Scientist: The binder covers a patch of loops, strand edges and a short acidic helix on an EfeO-type cupredoxin-like domain-containing protein from a Thermoleophilaceae bacterium. The target sequence is MRRLLPVLWVVLAALAGCGGDDPPTRTVRVGAGEPVRVSGSEYTFDPGRIIVAGGPARLRVTLDNQGDLAHNIKVLDGDAEIGGLSSFPAGEERTTTVAVEPGRYRLVCTVADHEELGMEGELEVRP

The starting antibody Fv, numbered sequentially along each chain, is VH: QVQLVQSGAEVKKPGSSVKVSCKASGGTFRSGSYSWVRQAPGQGLEWMGGIFPRRGTTNYAQKFQGRVTITADESTSTAYMELSSLRSEDTAVYYCARLEAVDTSGGGRYKVVRLIWGQGTTVTVSS VL: QSALTQPASVSASPGQSITISCTGTSSDIGDDDFVSWYQQHPGKAPKLLIFDNSVRPSGVSHRFSGSKSGNTASLTISGLQAEDEADYYCSSITRGRKRVFGTGTKVTVL

Co-folded model of the target and the binder:
């Protein structure tokens, strides 16, 4: 209902002291057998945080490159790459399978200096 | 807008070390990545290395590996470059530069890149 | 590490267009390597003109454009003006996130 949106907006305006110009990182929760889909653009992954319930798992990870530049997505345990995609052109998407144990991982675009520009995320795998 | 102010000129003897500071003001220190670039008299630009404070990671040009140390102090918003075992060929202007991406659209999809330079620090190595 | 190759100098008259080349190996300027361009006037810090091959930062004149094809990047300055007389450098961020600068090009406005 359109009237509920104005009420929700007023509540969000009361919380406006929490954010700046940058939107907050979006979190998505998936089951162990569910695919993980991430959109990429300059220089952001969306969602920026993914929680997988019920690891260990074999995750199907799709990067949808919605940017103008080539991008990739790598899954890192600390600094060690455990899986991910090679870079590919804008406007395309690619999928890979990554075997994960329960733990916390980083999602990183390893193209050039894109991680330093903010093209990174977090993957948490829960037991 | 972030500004970078570097420490003052130095005169050094061969075999000694120099540590140049680069203080960032007007923004969030850890949201940028910091590089050191030098330029000998009459010569071109030479990348020495950089640091990404959010990850604490450093990367050095092979030529300087073992002689250069790049650090950052988040509490003072200051990056440092230390070059040891100085030679006369190390006489140069040393620049720090900050790379950042800023979401000026408000949508979070695309960011604008900025590269901010310090004023440079002249280091003279003479016997 | 090798420097990227640029012509040592380029000159042209006001109003003309020039193109500066920046050539590397496939490991320095390959498909996944991004080239930036910098302008430097005497005694000043460099200024970023072009990022990620062709992206113009805010406040940079549309007279500056960049492109990359194969292992060569190009900076084009159209409508050459007296203030464009400066040194121009390319750089590439290569695999392993190491940067390498080009040899530099002195642009003279006749």

Colleague: All structures and outcomes here are computed from modelled interfaces, not measured. Initially, the heavy-chain loops reach the target's Tyr43, Glu116 and Leu117, while the light-chain loops cover its Leu69 and Val111 to His114.

Scientist: The first trial changes light-chain Phe34 to Trp and light-chain Arg97 to Pro. What happens?

Colleague: Predicted affinity falls sharply. Phe34 rests against the target's Leu69, Val111, Ala112 and His114, while Arg97 only grazes the surface. The variant has no reliable pose, so crowding by tryptophan or loop distortion by proline is only a guess.

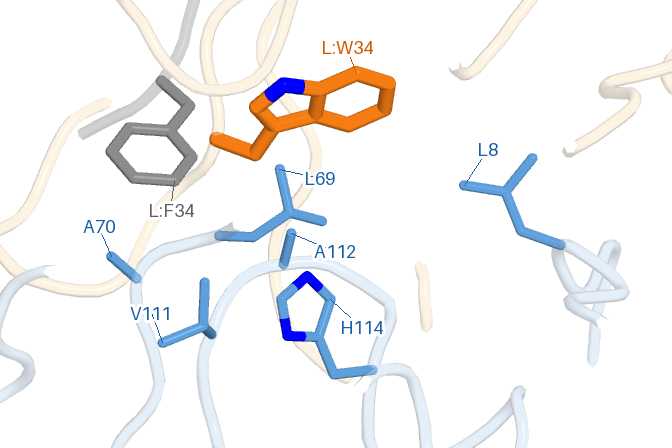
Light-chain Phe34 to Trp near target Leu69, Val111, Ala112 and His114, with the old side chain gray, the new one orange and target residues blue. These views use one predicted model apiece and draw its polar contacts as dashes; the text counts only contacts that most of the models share.

Scientist: What about heavy-chain Arg55 to Asn with heavy-chain Ala101 to Met?

Colleague: That ranks far lower. Arg55 lies against the target's Arg106 despite their like charges, and Ala101 touches its Leu117. Methionine might be too long there, but the model cannot place this variant with confidence.

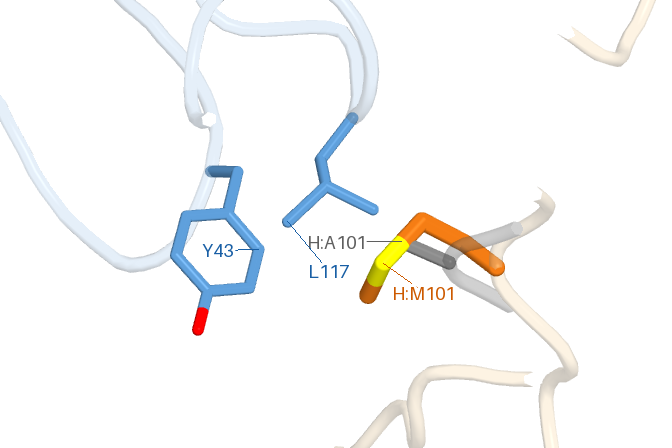
Heavy-chain Ala101 to Met near target Tyr43 and Leu117.

Scientist: And heavy-chain Arg55 to Pro with heavy-chain Tyr110 to Pro?

Colleague: Computed binding goes down steeply, and the pose is uncertain. Tyr110 covers the target's Ser41, Glu42 and Gly67 and hydrogen-bonds to the Gln66 backbone. Proline cannot supply that bond, and could bend either loop.

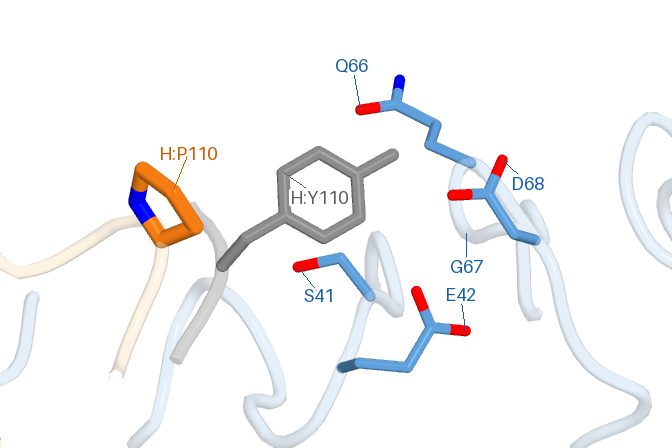
Heavy-chain Tyr110 to Pro, overlaid on the earlier pose, near target Ser41, Glu42, Gln66 and Gly67.

Scientist: Suppose we change heavy-chain Arg55 to Trp and light-chain Arg97 to His?

Colleague: It is expected to be a much weaker binder. Trp55 removes the like-charge pairing, touches the target's Arg106, Glu120 and Glu122, and hydrogen-bonds to Glu120. His97 meets target Glu115. These contacts don't explain the drop, though losing two positive charges against an acidic surface might.

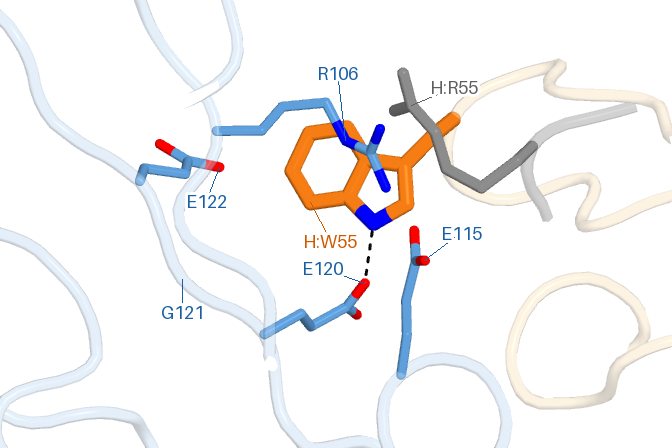
Heavy-chain Arg55 to Trp near target Arg106, Glu120 and Glu122.

Scientist: How does heavy-chain Gly108 to Asp fare with light-chain Arg97 to Tyr?

Colleague: It ranks far lower, with no dependable pose. Gly108 only brushes the target's Pro23 and Thr44, and Arg97 its Ala112 and Glu115. Both substitutions make the binder more negative, which may suit this surface poorly.

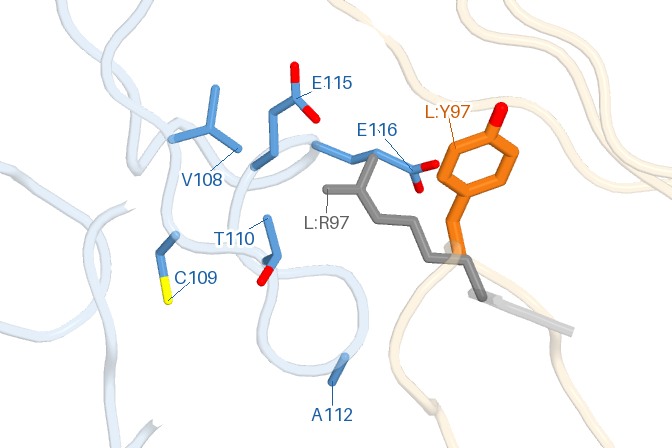
Light-chain Arg97 to Tyr, overlaid on the earlier pose, near target Ala112, Glu115 and Glu116.

Scientist: What of heavy-chain Arg109 to Tyr with light-chain Ile93 to Phe?

Colleague: Predicted affinity falls a long way. Arg109 makes a backbone hydrogen bond with the target's Ser41, and Ile93 sits against its Ala112 and Asp113. A ring may fit badly there, but without a trustworthy pose the cause stays open.

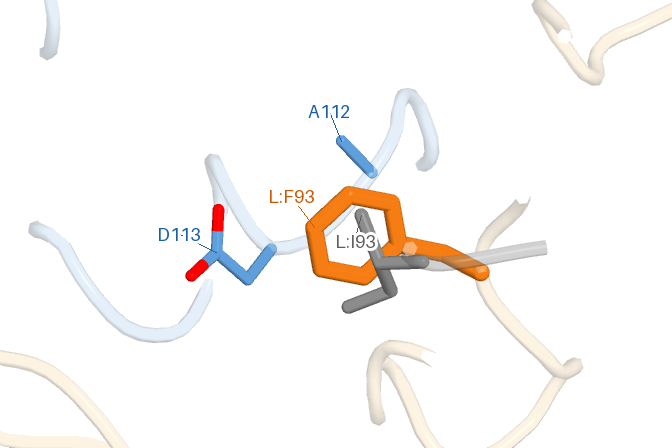
Light-chain Ile93 to Phe near target Ala112 and Asp113.

Scientist: Next, light-chain Phe34 to Asn and light-chain Ile93 to Lys?

Colleague: Predicted affinity rises, making this the best design so far. Both new side chains hydrogen-bond to the target's Ala112 backbone, and Lys93 forms a salt bridge with its Glu116. The pose shifts, costing the heavy-chain Arg54 bridge to target Glu120 but bringing light-chain Asp52 against target His114. Polar groups plausibly suit this backbone and its neighboring acids better than hydrophobic ones, though neither substitution is tested alone.

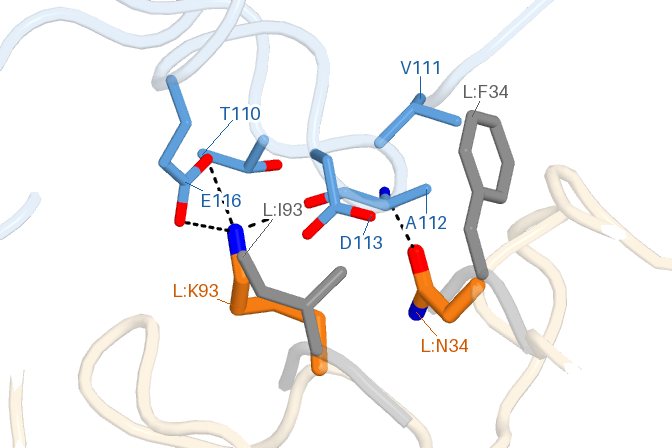
Light-chain Phe34 to Asn and Ile93 to Lys near target Ala112, Asp113 and Glu116, with the old binder overlaid on the new pose.

Scientist: Carrying those forward, what about heavy-chain Leu99 to Asn and light-chain Arg97 to Lys?

Colleague: Computed binding goes down sharply, and no convincing pose emerges. Leu99 nestles against the target's Asp113 and Leu117, and Arg97 by now bridges to its Asp79 and Glu115. Lysine keeps the charge, whereas asparagine gives up hydrophobic surface, so I tentatively suspect the loss of leucine.

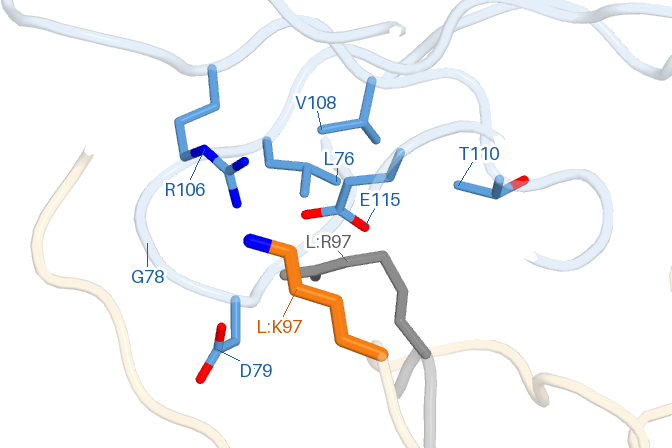
Light-chain Arg97 to Lys, overlaid on the earlier pose, near target Leu76, Asp79 and Glu115.

Scientist: And heavy-chain Leu99 to Tyr with light-chain Asp52 to Val?

Colleague: This ranks far below the best design so far. Tyr99 keeps the contact with target Asp113 but loses Leu117, and Val52 lacks aspartate's hydrogen bond to target His114. The pose moves, and heavy-chain Val113 leaves the target's Tyr43 and Leu117. New light-chain hydrogen bonds elsewhere apparently cannot compensate.

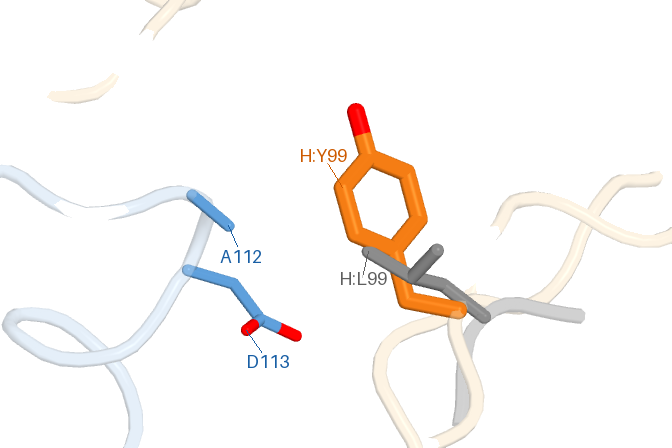
Heavy-chain Leu99 to Tyr near target Ala112 and Asp113, with the old binder overlaid on the new pose.

Scientist: What comes of heavy-chain Phe52 to Leu and heavy-chain Tyr110 to Arg?

Colleague: It is expected to be a stronger binder, and both substitutions stay. Leu52 keeps phenylalanine's contact with target Glu116 but drops Glu115. Since the earlier shift, Tyr110 only skims target Asp68, whereas Arg110 forms a salt bridge with it. Light-chain Lys93 also gains a bridge to target Asp113. Better charge pairing is a reasonable inference.

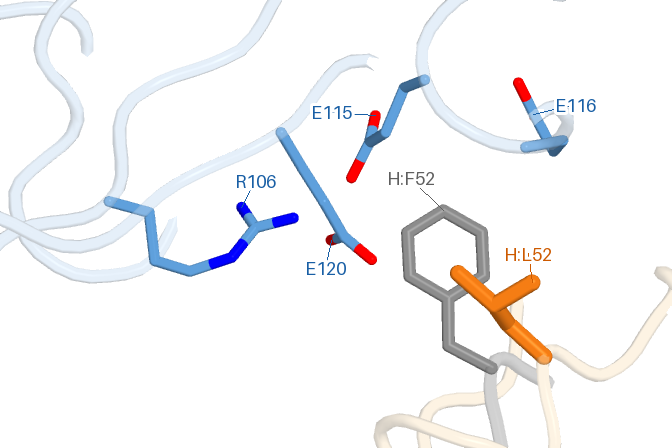
Heavy-chain Phe52 to Leu near target Glu115 and Glu116.

Scientist: From there, light-chain Asp33 to Gly and light-chain Arg99 to Lys?

Colleague: Predicted affinity falls. Asp33 lightly touches the target's Ala70, Val111 and Ala112, and glycine makes no lasting contact. Lys99 preserves arginine's salt bridge to target Asp113. The contacts explain little, though glycine may loosen the loop.

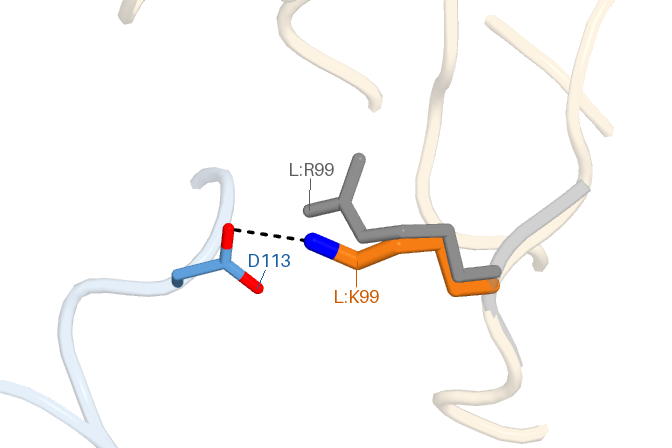
Light-chain Arg99 to Lys beside target Asp113.

Scientist: How about heavy-chain Gly106 to Arg with light-chain Arg97 to Lys?

Colleague: Computed binding goes up, and this becomes the best design so far. Neither residue at heavy-chain position 106 holds a steady contact. Arg97 bridges to target Asp79 but lies near the target's positive Arg106, while Lys97 instead pairs with the helix's Glu115 and Glu116. That, or the added positive charge, may help. The same lysine appears in the trial with heavy-chain Asn99, which strengthens the suspicion of that asparagine, although the backgrounds differ.

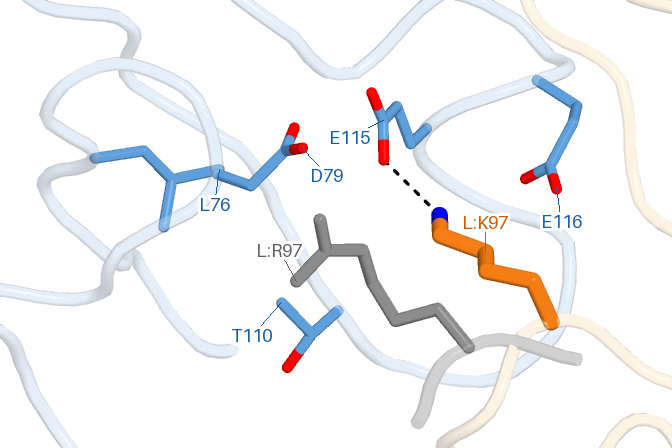
Light-chain Arg97 to Lys near target Asp79, Glu115 and Glu116.

Scientist: With those kept, heavy-chain Ser33 to Tyr and light-chain Asn34 to Tyr?

Colleague: The pair ranks lower. Tyr33 touches target Glu116 as serine does, and Tyr34 adds target Val111 to its Ala112 contact. However, light-chain Asp32 loses its contact with Val111 and its backbone hydrogen bond to Ala112, so the ring may be displacing its neighbor.

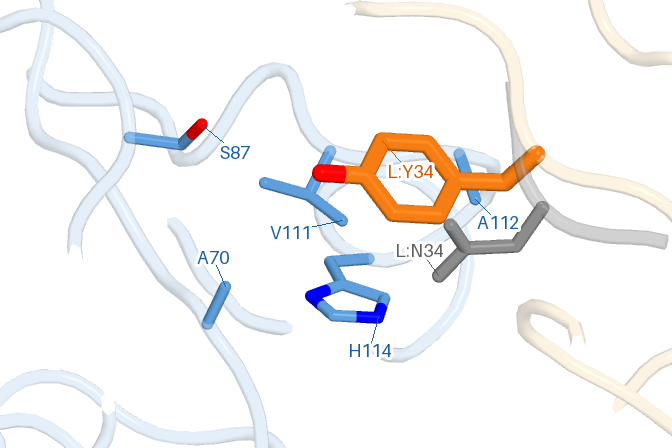
Light-chain Asn34 to Tyr near target Val111, Ala112 and His114.

Scientist: And light-chain Asp32 to Ile with light-chain Lys93 to Tyr?

Colleague: Predicted affinity falls steeply. Asp32 hydrogen-bonds to the target's Ser87 and Ala112, while isoleucine makes no stable contact. Tyr93 hydrogen-bonds to target Glu116 but cannot replace lysine's salt bridges to Asp113 and Glu116. Light-chain Asp52 also loses target His114. Together these losses probably account for the drop.

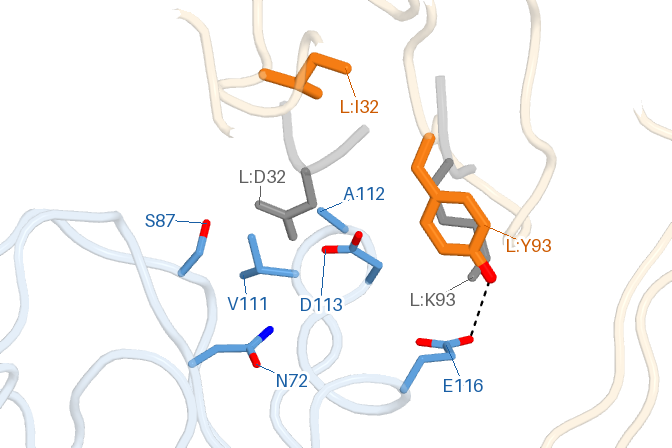
Light-chain Lys93 to Tyr and Asp32 to Ile near target Ser87, Ala112, Asp113 and Glu116.

Scientist: Which design is best overall?

Colleague: The one with heavy-chain Leu52, Arg106 and Arg110 and light-chain Asn34, Lys93 and Lys97. It ranks far above the start, with a confidently predicted interface. In this model, Arg110 hydrogen-bonds to the target's Gln66 backbone. The sequence is VH: QVQLVQSGAEVKKPGSSVKVSCKASGGTFRSGSYSWVRQAPGQGLEWMGGILPRRGTTNYAQKFQGRVTITADESTSTAYMELSSLRSEDTAVYYCARLEAVDTSRGGRRKVVRLIWGQGTTVTVSS VL: QSALTQPASVSASPGQSITISCTGTSSDIGDDDNVSWYQQHPGKAPKLLIFDNSVRPSGVSHRFSGSKSGNTASLTISGLQAEDEADYYCSSKTRGKKRVFGTGTKVTVL

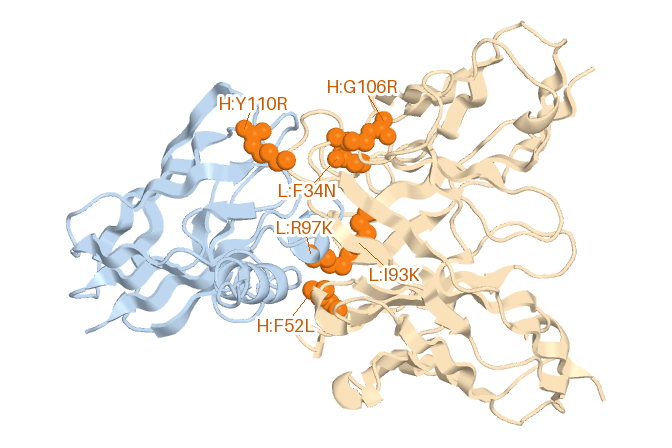
The whole final complex, with the target pale blue, the binder pale orange and side chains that differ from the start as orange spheres.

Scientist: So what does this target want from a binder?

Colleague: The predictions favor positive side chains around its acids: light-chain Lys93, Lys97 and Arg99 facing target Asp113, Glu115 and Glu116, and heavy-chain Arg54 facing Glu120. They favor compact hydrophobic residues, heavy-chain Leu99, Ala101 and Val113, against target Leu117. Small polar residues suit the rest, with light-chain Asp32 and Asn34 at target Ala112, and light-chain Asp52 hydrogen-bonding to target Tyr43 and His114.

They argue against aromatic rings at light-chain positions 34 and 93, prolines in the contact loops, and replacing heavy-chain Leu99 or Arg55, despite the latter's like-charged neighbor. Because every trial pairs two substitutions, each single-position preference remains an inference.